# Stepwise substitutions in a minibinder against a Myxococcota hydrolase

The target was a hydrolase from Myxococcota.

Target sequence: MKLVPANSVLVLVDIQERLVAAMSDERERVVKNAAILAEAADLLEIPVLVSEQYPRGLGGTVPALAAKLPESARVVKKVEFDACTNDAFRKALGAIGRSQVVLAGMEAHICVYQTARGLAAAGHEVHVPHDATCSRRLDHREQARGLWSAVGATPSITETVLFDWLGKAGGDAFKTISKLIR

Starting binder sequence: HHLRVSEEGQAELRRRTDRFVDEVDAAVESGDADAMERRLRAAEELREEVQDFYDAARRLGAPDAMIREAGLLIFTIDVMMAYLRRELRRVRQ

In silico complex, binder last:
């Protein structure tokens, strides 16, 4: 189904300093695309929810992404792989009250997959831009797309998400977002 | 050499894992391949101890939170090992 800004929430999973440092060569692309999604979400007034896995051990959200988060973004610290099993995350998501979730982050085959499964089981329409996900191993990220599909999530692309949100060419939002993806 | 399945044992493993994370950061910042290799060997030993604690906690029916934290520590150590291996390859180029 088409993504609509008014129905959407952006969920960024565990894009943290030490996790990123351990990721495959796709890590730079993932940080870039997550930042683009966050900037677009800010521009389009789409809520942003961020999870951090054990930040004492794995560090905080990387500065390049943190700098692009809207001021209203919520950051939830968790120890669960499936963010949906964390009480603070569930409460924040429920307060946001959006049916369409754009889900990005790492690892594609662990926290992203399990959270996609939890969100879909809870009745959310889940879209996962594959080029805003990575894993420590490329073959794990390759297989993760099939795992997302198997639980009812839609494997997507960052640009696909952005153009659904925009809906049409022209206007200030289109000009701004087009510059980000060039 | 196994820590007892208890709140004290759990806290000790957490402290050792947190210290190990700091030591890995220091080793990587130094650029010293030998220091990074020593941290990698230390990681294998620590991981084995946390794994033994995890397995014992499950066997003994410890609280879910204790088992979950041990699993989290194992995951954290595995991430740090992957980080060390990547940095070692980079330094050796």

The structures and binding effects described here, however plausible, were computed and not measured.

## 1. T76→Y

T76, on the binder's third helix, rested against target Y54 and G57. Replacing it with tyrosine came out behind the starting design in the prediction. The new ring reached target Y54 and L58 and hydrogen bonded to Q53, but binder L72 lost its hold on Q53 and Y54. The tyrosine was probably too large to fit without disturbing its neighbors.

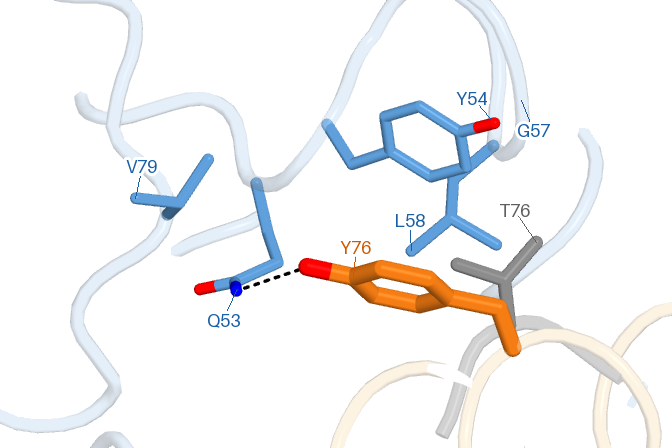
T76→Y among target Q53, Y54, G57 and L58, with the old side chain in gray, the new one in orange and target residues in blue. Only one of the repeated predictions is pictured each time, with dashes for its possible hydrogen bonds; a bond that most other predictions lack is treated as absent in the text.

## 2. R14→S

On the binder's first helix, R14 only grazed target Y54. Serine here gave a predicted loss. It hydrogen bonded to target R56, and binder E69 formed a salt bridge with the same arginine, but binder D18 lost its hydrogen bond to target Y54 and binder V21 left target G57. Those established contacts may have been worth more than their replacements.

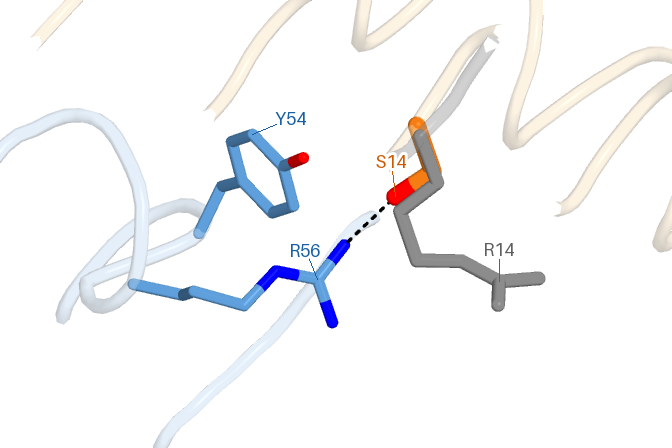
R14→S beside target Y54 and R56.

## 3. V21→F and R86→F

Binder V21, on the first helix, lay against target R18 and G57. R86, late in the third helix, hydrogen bonded to the backbone of target M23, formed a salt bridge with D25 and touched S24 and the like-charged R27. With phenylalanine at both positions, the design underperformed in silico. F21 kept only G57 and F86 only R27. A phenyl ring cannot replace arginine's polar interactions with this loop, which was a likely cost, although F21 may have contributed too.

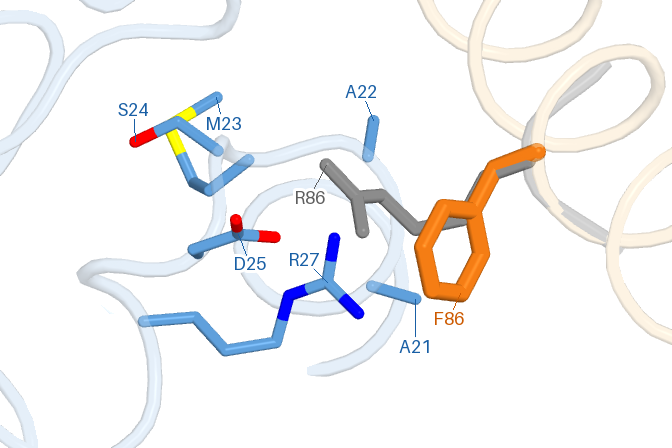
R86→F near target M23, S24, D25 and R27.

## 4. M80→A and A82→R

Both residues sat on the third helix, M80 against target R18 and A82 against target R136. The pair of substitutions produced a large predicted loss. The binder could no longer be placed reliably on the target, so there were no new contacts to read. Alanine presumably withdrew the methionine's support from R18, while arginine brought bulk and positive charge up to R136. Either could have been responsible.

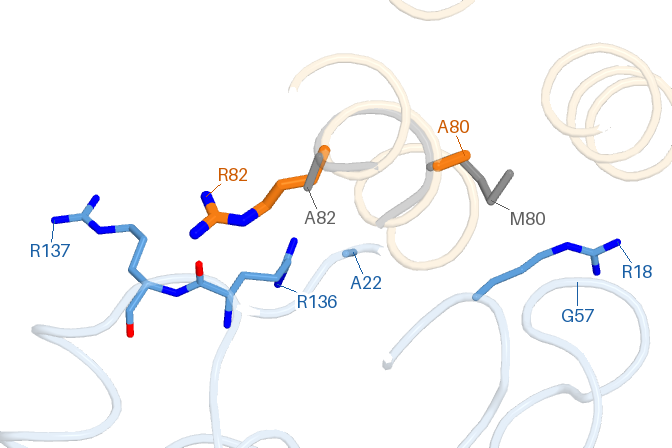
M80→A and A82→R laid onto the earlier design's pose, with target R18, R136 and R137.

## 5. D25→E and L72→G

Binder D25, on the first helix, formed a salt bridge with target R18, while L72, on the third, covered target Q53, Y54 and V79. The double substitution came out about level in the prediction, and the baseline was kept. E25 preserved the salt bridge and also lay along R18. G72 made only glancing contact with the target, and binder F75 picked up Q53. The leucine's full bulk seemed dispensable, unless the glutamate was masking its loss.

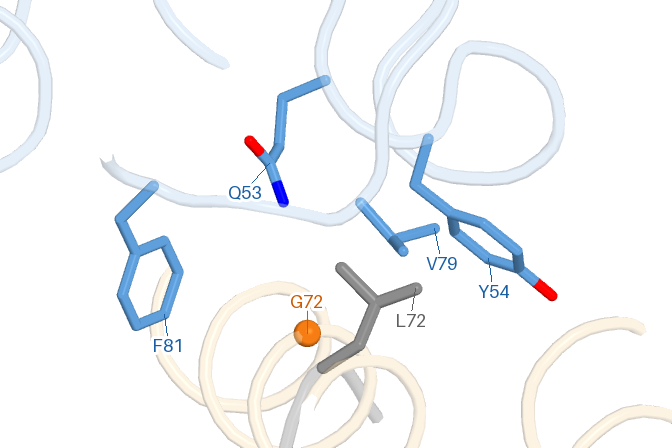
L72→G facing target Q53, Y54, V79 and F81.

## 6. F75→V and T76→S

In the middle of the third helix, F75 sat among target L19, L58 and F81, and T76 met target Y54 and G57. Shrinking both brought a predicted loss. V75 reached only F81, S76 kept only Y54, and binder L73 also came away from Y54. The smaller side chains probably left this hydrophobic patch underfilled, though their separate effects were not resolved.

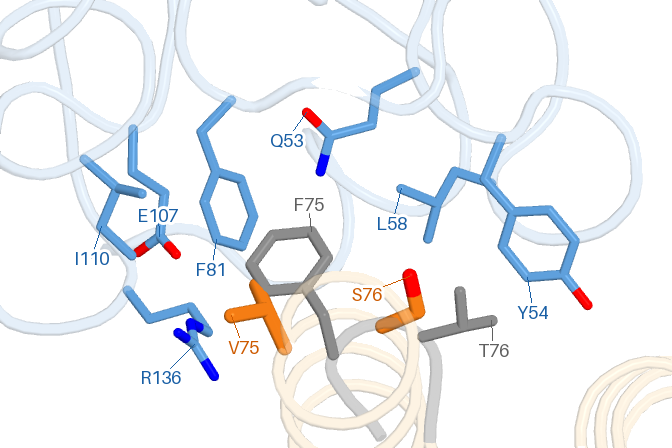
F75→V and T76→S with target Y54, L58 and F81.

## 7. D18→F and D22→E

These first-helix aspartates both formed salt bridges with target R56, and D18 also hydrogen bonded to target Y54. Substituting them made no appreciable difference in silico, so the baseline stood. F18 lay across target Y54, R56 and G57, whereas E22 found no lasting partner. Aromatic packing may have roughly compensated for the lost polar interactions, suggesting that this edge of the site could accept either chemistry.

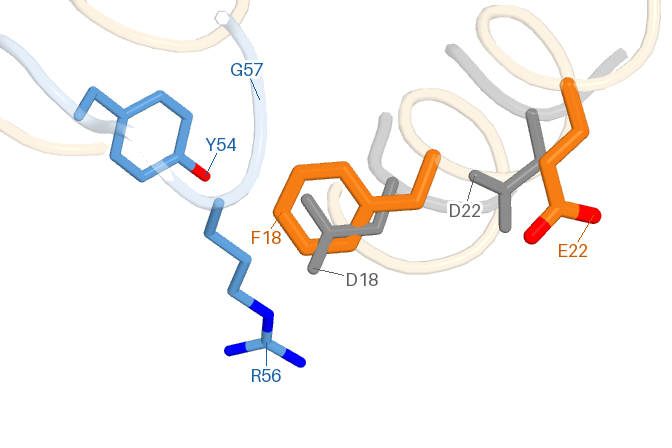
D18→F and D22→E around target Y54, R56 and G57.

## 8. L72→V

Binder L72 contacted Q53, Y54 and V79 of the target. Valine came out ahead in the prediction, and this design became the baseline. V72 gave up Q53 but kept the other partners, while binder R68 gained contact with target V79 and binder R86 with target A22. A shorter hydrophobic side chain may have let the helix settle more comfortably. That would also fit step 5, where glycine removed the bulk but left almost nothing to pack.

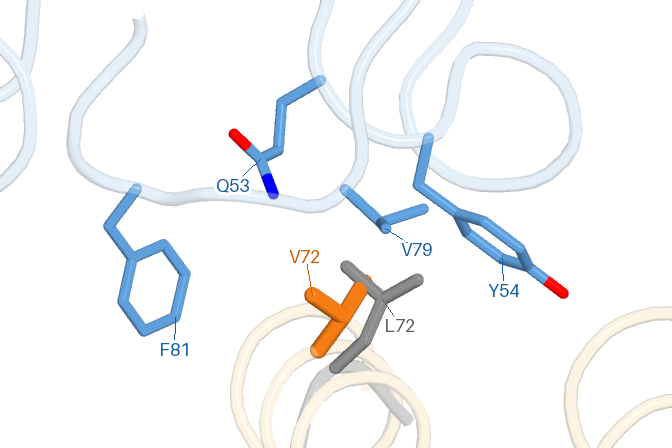
L72→V against target Q53, Y54 and V79.

## 9. G71→F

G71, on the third helix, just brushed target F81. Phenylalanine in its place underperformed the baseline in silico. The new ring did lie against F81, and the other contacts were unchanged, so they offered no explanation for the result.

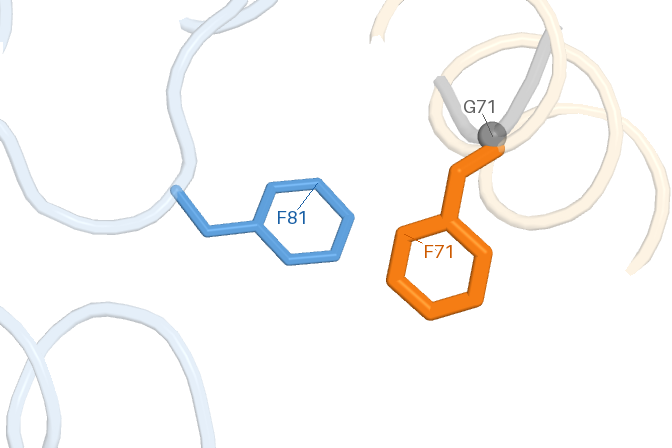
G71→F next to target F81.

## 10. V79→Q

The binder's V79, also on the third helix, was nestled against target L19, L58 and R136. Glutamine fell far behind in the prediction. It kept those neighbors and added a hydrogen bond to target E107, while binder R68 lost contact with the target's V79. The likely problem was a longer, polar side chain between the leucines: burying an amide costs its interactions with water, and the new bond apparently did not repay that.

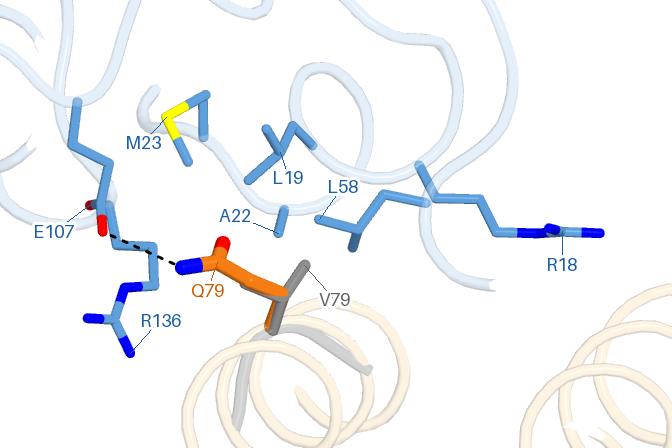
V79→Q among target L19, L58, E107 and R136.

## 11. F75→V and R86→K

Binder F75 still spanned target L19, L58 and F81. Binder R86 touched target A22 and engaged the M23 backbone and D25, close to R27. The valine and lysine together were a predicted loss. As in step 6, V75 lost the leucines. K86 kept the backbone hydrogen bond but not the salt bridge to D25, and remained near the positive R27. Each substitution had removed something useful, so both may have counted.

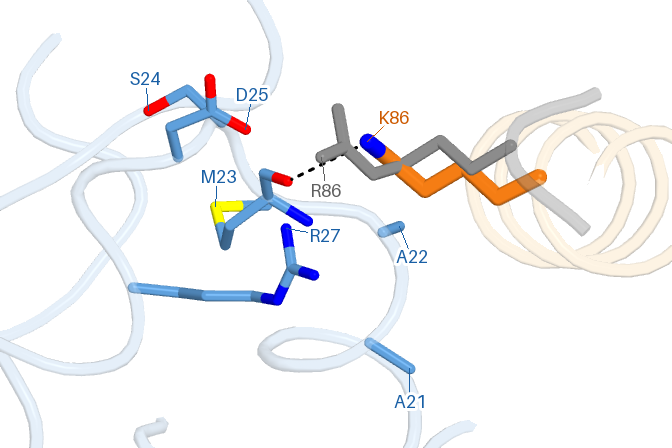
R86→K beside target A22, M23, D25 and R27.

## 12. R14→I and R86→K

Here the change to binder R86, which held target M23 and D25, was paired with one at binder R14, at the fringe of target Y54. The design came out behind the baseline in the prediction. I14 only skimmed target Y54 and R56, and K86 again missed D25. Binder D22 also lost its salt bridge to target R56, and binder R68 left target V79. The repeated loss of D25 suggested that lysine was an incomplete stand-in for arginine, although it was never tried alone.

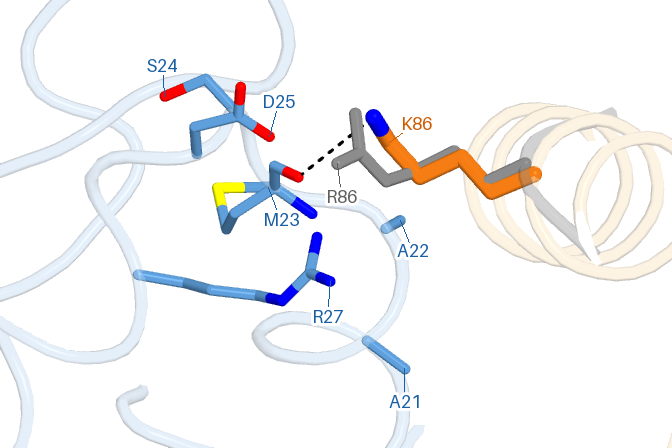
R86→K with target A22, M23, D25 and R27.

## 13. R14→F and R68→E

Binder R14 had little contact beyond a light touch on target Y54. R68, on the third helix, lay over target V79 and E80 and formed a salt bridge with the latter. This pair underperformed by a wide margin in silico. F14 met target Y54 and V79, and its backbone hydrogen bonded to Y54. E68 bonded to the backbone of target F81 but remained against E80, replacing an attraction with a probable repulsion. Binder V72 also lost target Y54, and binder F75 lost L58. The charge reversal was an obvious suspect, but every design altered at position 14 had fallen behind too.

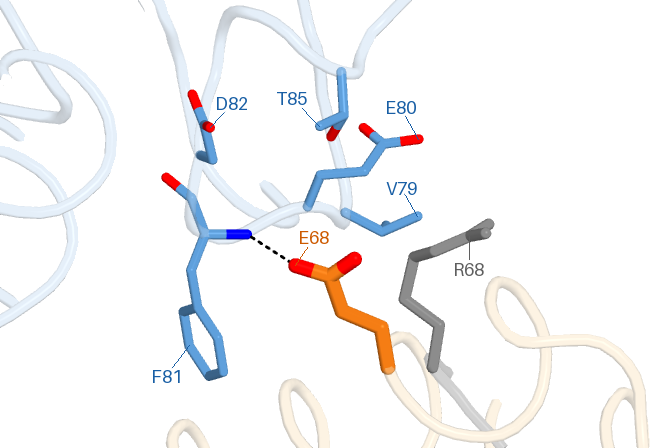
R68→E near target V79, E80 and F81.

## 14. Y83→R

Y83, on the third helix, lay over target A21 and A22. Arginine gave a predicted gain and joined V72 in the baseline. R83 kept both alanine contacts, presumably through its aliphatic stem, although its charge came close to target R18. Meanwhile binder D22 formed a salt bridge with R18, and binder R86 shifted from target A22 to S24. These adjustments may have outweighed the repulsion, but the contacts did not clearly account for the gain.

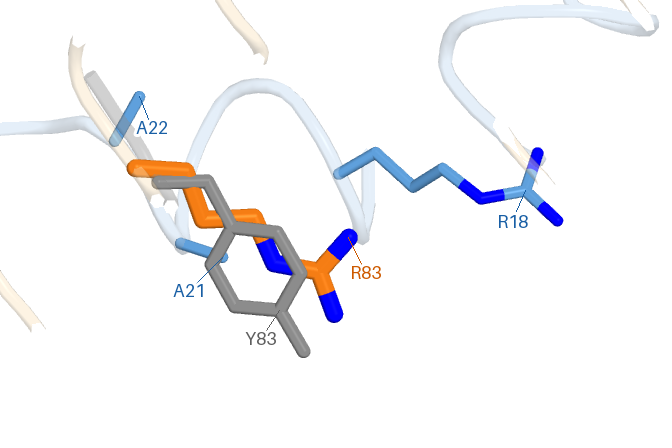
Y83→R beside target R18, A21 and A22.

## 15. F75→Y and T76→V

Binder F75 occupied the patch formed by target L19, L58 and F81, and in this baseline T76 touched target G57 and L58. The substitutions together outperformed the baseline in silico and were kept. Y75 retained the phenylalanine's partners and added a hydrogen bond to target E107. V76 lay against target Y54 and L58, and binder V72 gained target F81, while binder D22 lost its bridge to target R18. Tyrosine probably reached E107 without sacrificing hydrophobic packing, unlike the glutamine of step 10, and valine offered threonine's shape with a nonpolar surface. Neither could be credited alone.

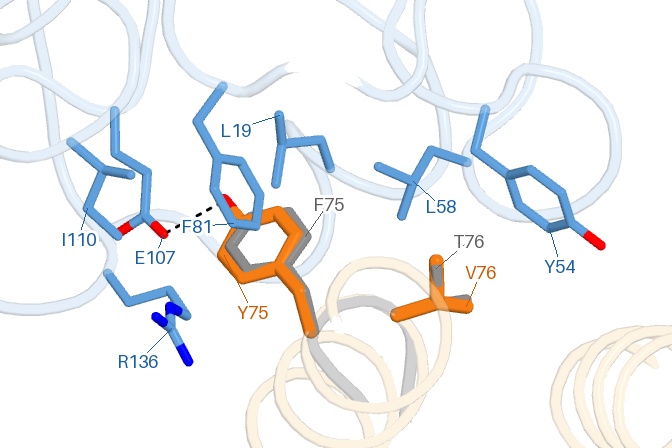
F75→Y and T76→V among target L19, Y54, L58, F81 and E107.

## The resulting design

The best design was that of step 15, carrying L72→V, F75→Y, T76→V and Y83→R. It came out far ahead of the starting binder in the prediction, with a confidently modelled interface.

Final binder sequence: HHLRVSEEGQAELRRRTDRFVDEVDAAVESGDADAMERRLRAAEELREEVQDFYDAARRLGAPDAMIREAGVLIYVIDVMMARLRRELRRVRQ

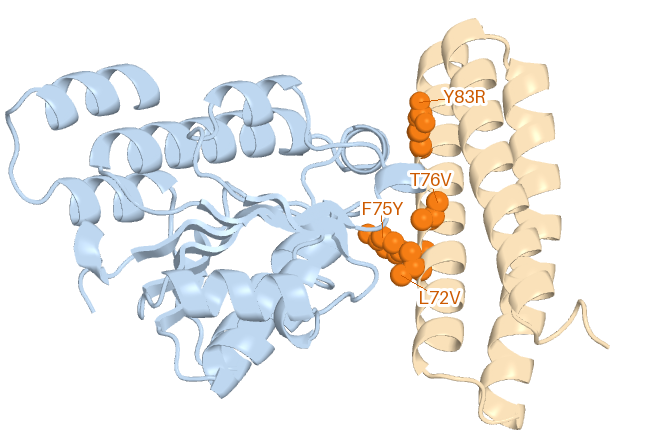
The final complex, with the target in pale blue, the binder in pale orange and the side chains that differ from the start as orange spheres.

## What the target wanted from a binder

The predictions favored a closely fitted hydrophobic face on the binder's third helix, laid against target L19, Y54, L58 and F81. Valine suited binder positions 72, 76 and 79, and position 75 did best with an aromatic ring, notably a tyrosine that also reached target E107.

Around that core, the favored designs had binder arginines at 68 for target E80, at 83 over target A21 and A22, and at 86 for the target's M23 backbone and D25. They also retained binder R14, M80 and A82, though much of the evidence for these peripheral positions came from paired substitutions. Acidic residues at binder 18, 22 and 25 complemented target R56 and R18, but appeared more replaceable.

The predictions argued against large rings at binder positions 71 and 76, a small residue at 75, glutamine at 79, and probably charges that matched nearby target E80 or R136. An added hydrogen bond was no guarantee of a predicted gain: it accompanied one only where the hydrophobic fit was preserved.